Reshaping a minibinder for a fungal importin N-terminal domain protein

The target was an importin N-terminal domain-containing protein from the fungal family Herpotrichiellaceae, and the sequence used may be just one domain of it. Its site combined a loop around G22, a helical stretch from V54 to F63 with R64 just beyond, and a helix carrying Y81, W82 and T86.

Target sequence: MSRTYETTVRQALQMAQNSPTGELDPQILQILENYLTQLWGRIQAQPETYVMTVLEFAVFNLFRARAEFQNETARKAISRYWDSHTASNNTSNSEPQN

Starting minibinder, 92 residues: SEAEAAEAAEEARVASLQSEIEAAVKNGELNEKKLEKLAKEITKLSFKGKQQMLPIIHELIMSLKKQGKLTESTRKTLIALQDRVADSVKIQ

In silico complex, binder last:
Amino acid sequence: MSRTYETTVRQALQMAQNSPTGELDPQILQILENYLTQLWGRIQAQPETYVMTVLEFAVFNLFRARAEFQNETARKAISRYWDSHTASNNTSNSEPQN
Amino acid sequence: SEAEAAEAAEEARVASLQSEIEAAVKNGELNEKKLEKLAKEITKLSFKGKQQMLPIIHELIMSLKKQGKLTESTRKTLIALQDRVADSVKIQ
């Protein structure tokens, strides 16, 4: 996945997040839905292990209420995201106080 | 102008809710009853307000983790709030 593609997806996400009503320009929606379809394919290929990136999670969260994501695979992927990104806190008492 | 006033009011509501969440975490008051109250208030926001709350809650979780202040109880409650808000978002 190229950096140009990720930049395009980030811009589309920003526009979606700033929409007053959730109505999106069809081109913006298409960019996000294409990304979502590819992401969902990656999750389903590794349904017990795939860890979403911050960008992937942000896009997935935008569409997670859709019926196709009301299943255990999606729930596990979301739970795994949070576990992976918050788990290292349990090992850290190493921050110096001065 | 009227649209600008409505948008400013929404931004103020988002800021107030962010402050309420942060205060509840700081004061150890983020329990199930507080979760339900916050979830109800956030789901009343417009699409934009809800979309603003998602990164706010996400960044609060990550910030608390970085500070070593993310207890398991706070983590579970904030993730539950994030999930409730995300489930209420309806994109066209």

All structures and outcomes here were computed, and none was measured in an experiment. Each candidate was made from the best design so far, called the reference, and compared with it.

The first candidate changed G to I at position 68, L to N at 70 and I to M at 91. G68 had no steady contact, L70 lay against target T86, and I91 against target L24 and F63. It ranked far worse, and no reliable binding pose emerged, leaving no contacts to explain the result.

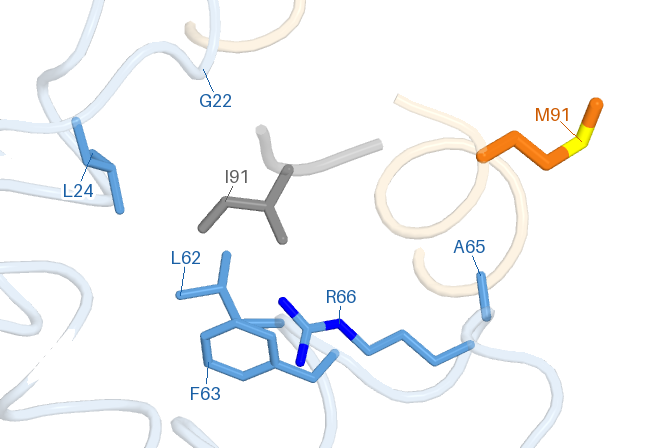
I to M at 91, overlaid on the reference pose near target L24, L62 and F63, with the old side chain gray, the new one orange and target residues blue. These views use one predicted model apiece and draw its polar contacts as dashes; the description keeps to bonds found in a majority of the models.

Next came A to Q at position 86, where alanine rested against target R64. Predicted affinity was much lower. The glutamine hydrogen-bonded to the backbone of target N61, but binder Q82 lost its own bond to that residue. A long side chain may crowd this spot.

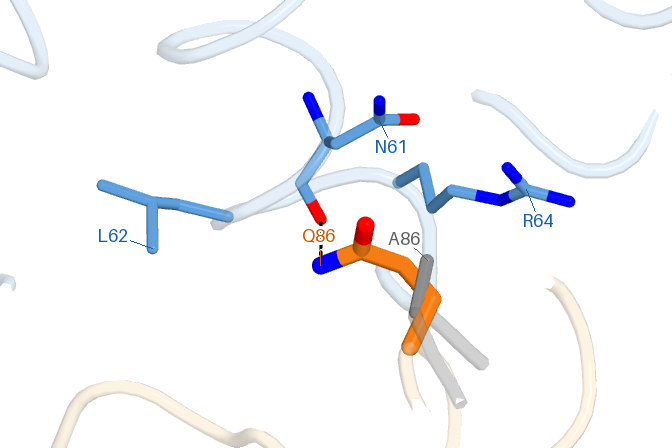
A to Q at 86, with target N61, L62 and R64.

At position 61, an I that touched target W82 became Y. This candidate ranked worse. Tyrosine kept that contact and reached target T86, while binder Q82 again lost its bond to target N61. The larger ring possibly shifted how the helices sat.

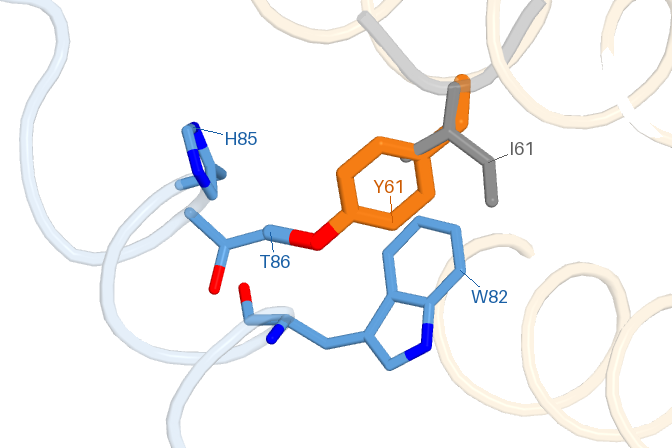
I to Y at 61, with target W82, H85 and T86.

G to L at position 68 altered a loop residue with no lasting hold on the target. The ranking barely moved, and the starting design stayed the reference. Leucine made no steady contact either, which probably explains the tolerance.

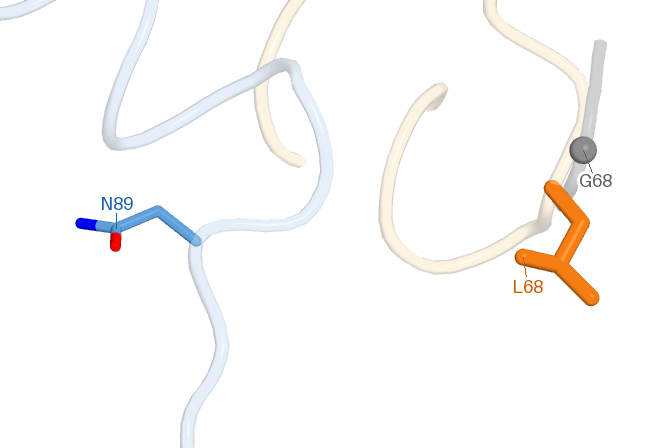
G to L at 68, with target N89.

Binder H58 nestled against target F57, Y81 and W82 and hydrogen-bonded to Y81. Swapping H to T at position 58 gave a much poorer predicted binder. Of those partners, threonine kept only W82. It was probably too short to span the aromatic cluster or reach the tyrosine hydroxyl.

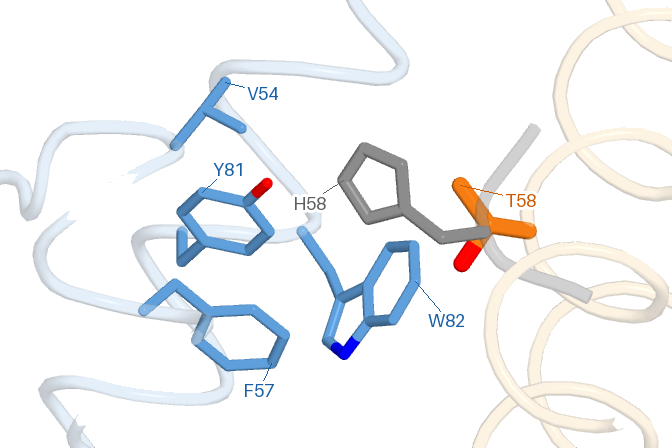
H to T at 58, with target F57, Y81 and W82.

K to E at position 48 was paired with I to Y at 61. The old residues touched target N18 and W82, respectively. The pair ranked far worse and had no dependable pose. Tyrosine alone had cost less, so the charge reversal may have added to the damage.

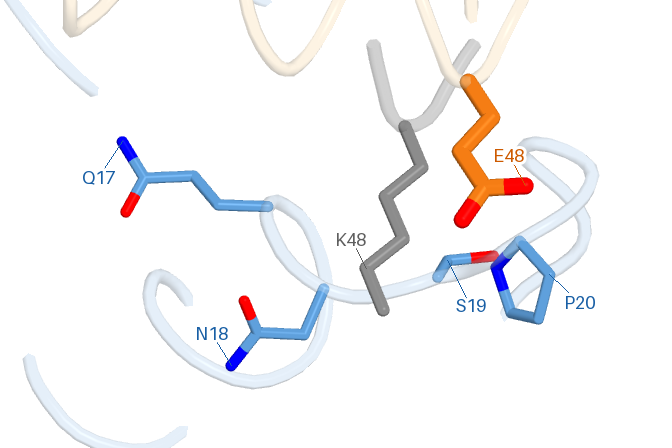
K to E at 48, with target Q17, N18, S19 and P20.

Another candidate combined H to F at position 58, I to L at 91 and Q to H at 92. H58 sat in the target's aromatic cluster, I91 met target L24 and F63, and Q92 lay along target G22 and E23. Predicted affinity fell sharply. The binder's tail gained contacts, including target L29 and L62, but F58 retained only target W82. Phenylalanine cannot make histidine's hydrogen bond, a plausible cause that these combined swaps could not prove.

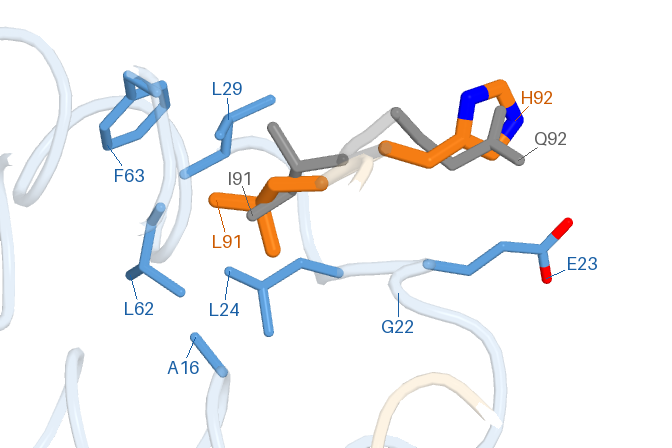
I to L at 91 and Q to H at 92, with target G22, L24, L29, L62 and F63.

Q to N at position 51 came with K to R at 66 and I to M at 91. Q51 touched target Q17, K66 had no steady partner, and I91 met target L24 and F63. This candidate ranked better and became the reference. N51 kept Q17, R66 stayed uninvolved, and M91 added target G22 and L62. Fuller hydrophobic packing may have helped, though no swap was isolated.

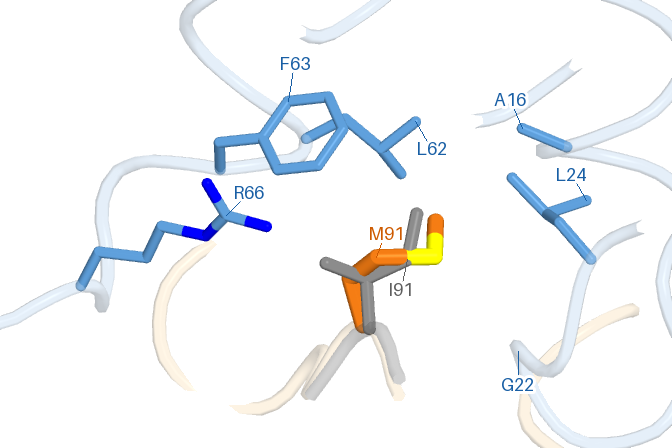
I to M at 91, with target G22, L24, L62 and F63.

I to K at position 61 replaced a residue that now contacted both target W82 and T86. The result was a far poorer predicted binder. Lysine only grazed them, and binder H58 lost target F57 and its bond to target Y81. Together with the tyrosine result, this suggested a place suited to a compact hydrophobic side chain.

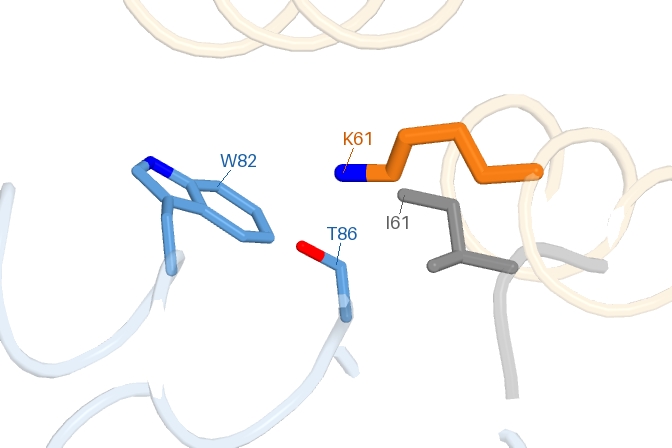
I to K at 61, with target W82 and T86.

The following candidate changed F to L at position 47, A to E at 86 and D to W at 87. F47 covered target P20, T21 and G22, A86 touched target R64, and D87 formed a salt bridge with that arginine. It ranked much worse, with no trustworthy pose. Disturbing the loop contact and the salt bridge together may have been too much.

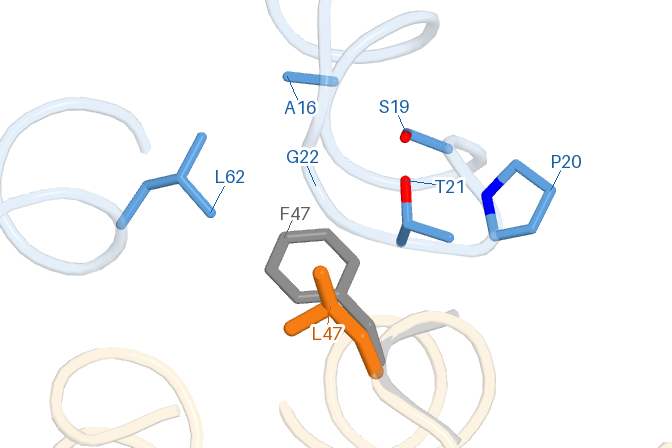
F to L at 47, overlaid on the reference pose near target P20, T21 and G22.

K to H at position 65 was joined by M to I at 91. K65 leaned on target T86, and M91 on target G22, L24, L62 and F63. Predicted affinity was higher, making this the new reference. H65 still touched T86, I91 kept all but G22, and binder A86 picked up target N61. These contacts did not clearly explain the gain, but methionine was evidently dispensable.

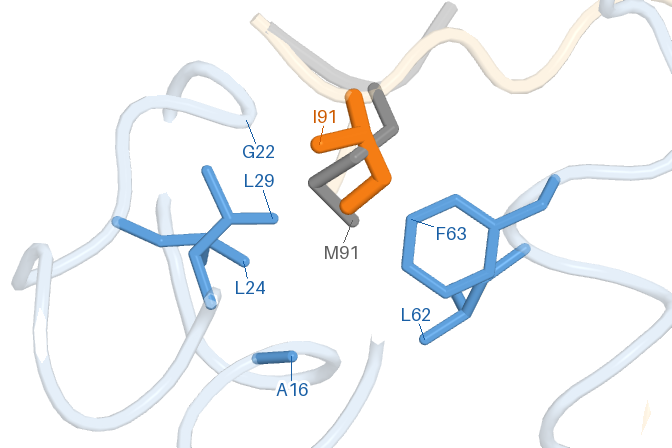
M to I at 91, with target G22, L24, L62 and F63.

L to I at position 70 and D to N at 83 altered a contact with target T86 and a salt bridge with target R64. The candidate ranked about level and was not kept. I70 lost steady contact, while N83 hydrogen-bonded to R64. A neutral partner seemed sufficient there, perhaps because binder D87 still supplied a negative charge.

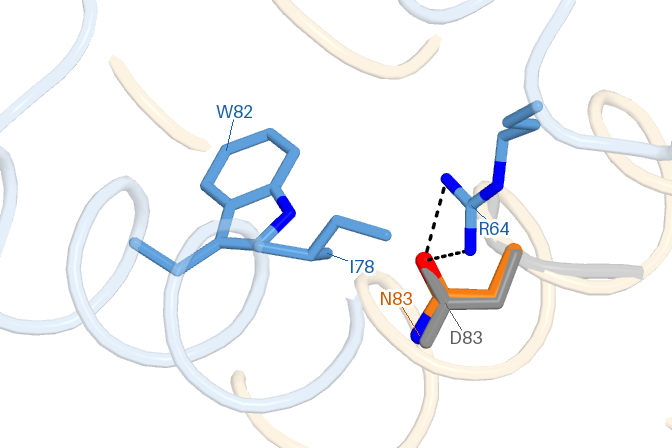
D to N at 83, with target R64, I78 and W82.

Then came Q to L at position 82, which touched target W82, and A to E at 86, which touched target N61 and R64. Predicted affinity dropped steeply. L82 kept W82, and E86 gained a hydrogen bond to N61 and a salt bridge to R64, yet binder H58 lost its packing against target Y81. As with glutamine, added length at 86 may have cost more than the new bonds returned.

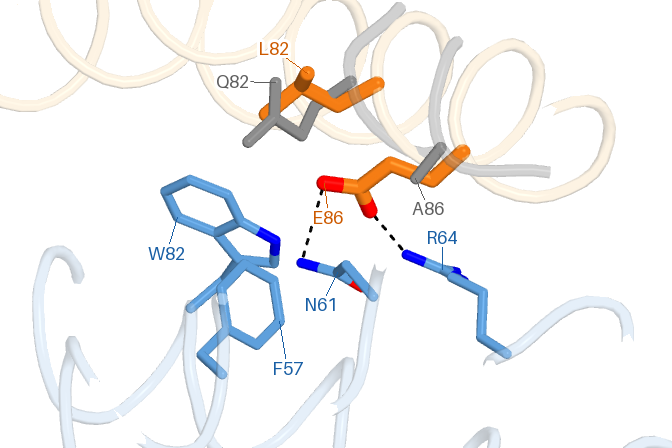
Q to L at 82 and A to E at 86, with target F57, N61, R64 and W82.

D to A at position 87 accompanied K to Y at 90. D87 paired with target R64, while K90 only brushed target G22 and A65. This was a poorer predicted binder. Neither replacement made much contact, and binder Q92 lost its backbone bond to target G22. The missing salt bridge was a likely contributor.

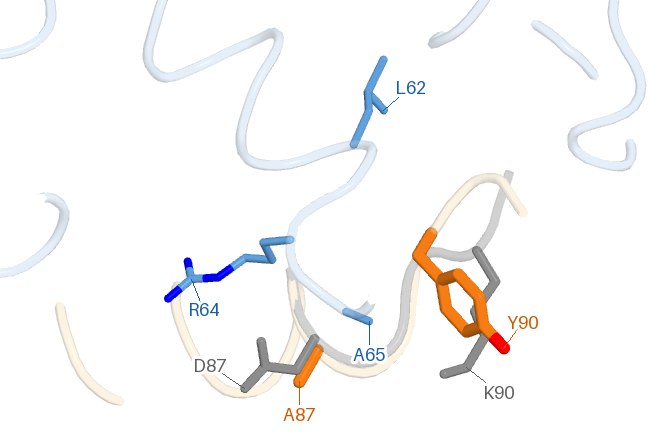
D to A at 87 and K to Y at 90, with target L62, R64 and A65.

Binder R75 formed a salt bridge with target D83 and a hydrogen bond with target T86. With R to K at position 75, predicted affinity was essentially unchanged, and the reference stood. Lysine kept the T86 bond without the salt bridge, suggesting that this charge pair contributed little.

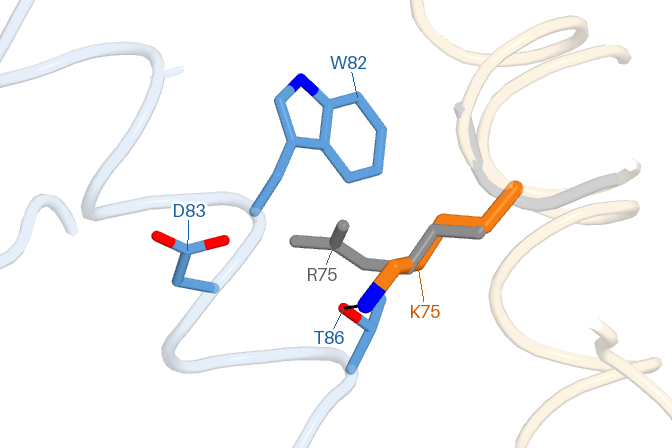
R to K at 75, with target W82, D83 and T86.

Q to H at position 82 changed a residue lying against target W82. It ranked better and took over as the reference. Histidine touched both target F57 and W82, binder D83 gained a hydrogen bond to that tryptophan, and binder M62 reached target T86. A flat, polar ring probably fitted this aromatic surface more closely than a flexible amide.

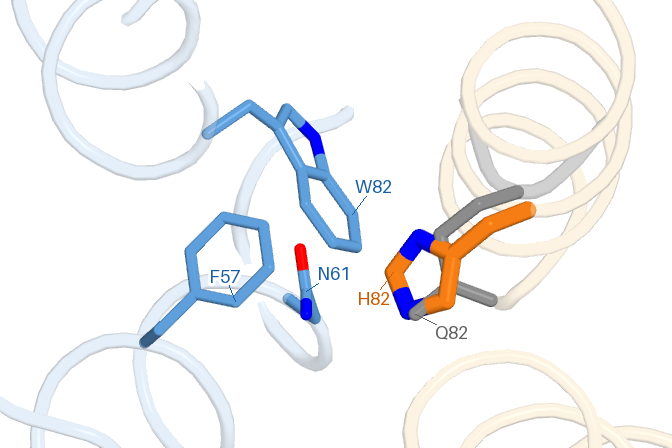
Q to H at 82, with target F57, N61 and W82.

S to E at position 46 was combined with N to Q at 51. S46 skimmed target P20, and N51 rested on target Q17. Predicted affinity was lower. E46 found no steady partner, Q51 bonded to the backbone of target A16, and binder K48 lost a backbone bond to target S19. Either swap could have unsettled the fit along this loop.

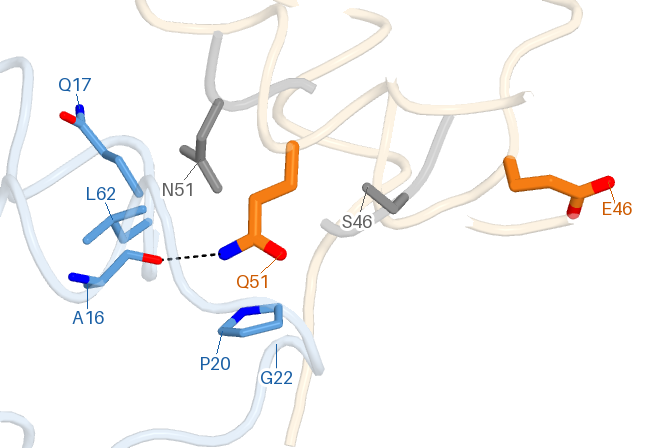
S to E at 46 and N to Q at 51, with target A16, Q17 and P20.

N to R at position 51, A to M at 86 and D to S at 87 came together. N51 touched target Q17, A86 met target N61 and R64, and D87 paired with R64. The candidate ranked far worse. R51 made only glancing contacts, M86 found no new partners, S87 lost the salt bridge, and binder K48 let go of target N18 and S19. Extra bulk and the lost charge could both have mattered.

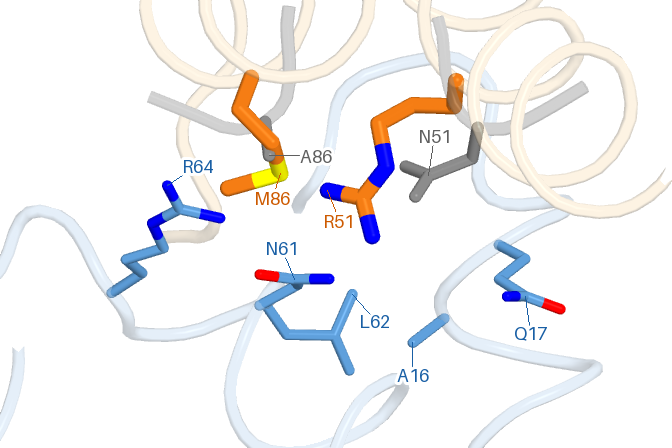
N to R at 51 and A to M at 86, with target Q17, N61 and R64.

A further candidate changed N to K at position 51, R to Y at 75 and D to I at 87. The old residues engaged target Q17, target D83 and T86, and target R64, respectively. It was a much poorer predicted binder, without a credible pose. Polar residues had changed across the interface, so no single cause could be assigned.

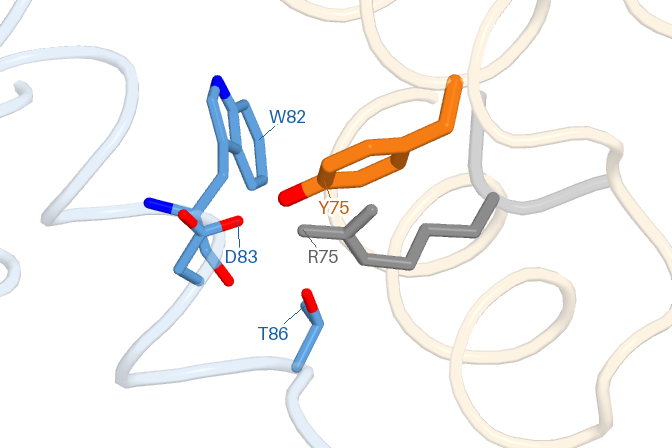
R to Y at 75, overlaid on the reference pose near target W82, D83 and T86.

The best design was the reference that gained H82. It differed from the start by Q to N at position 51, K to H at 65, K to R at 66 and Q to H at 82. It ranked far better than the starting design, and its interface was predicted with confidence.

Final sequence: SEAEAAEAAEEARVASLQSEIEAAVKNGELNEKKLEKLAKEITKLSFKGKNQMLPIIHELIMSLHRQGKLTESTRKTLIALHDRVADSVKIQ

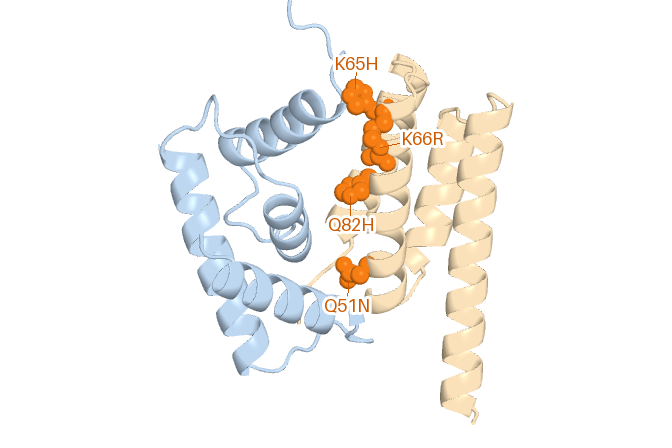
The final complex, with the target pale blue, the binder pale orange and side chains that differ from the start shown as orange spheres.

Overall, the predictions favored a close fit around target F57, Y81 and W82. That meant histidine at binder positions 58 and 82, with H58 bonding to target Y81, and a compact hydrophobic residue such as isoleucine at 61. Beside target R64, they favored a small alanine at binder 86 and, on evidence from combined swaps only, aspartate at 87. Binder 83 accepted a neutral amide, and 75 accepted lysine or arginine.

Toward the edges, the best-ranked design used F47, K48 and N51 along target Q17 to G22, H65 against target T86, and hydrophobic I91 against target L24, L62 and F63, though none of these was tested alone. The predictions argued against losing the histidine at binder 58, placing tyrosine or lysine at 61, or lengthening the side chain at 86, even when that offered a new hydrogen bond.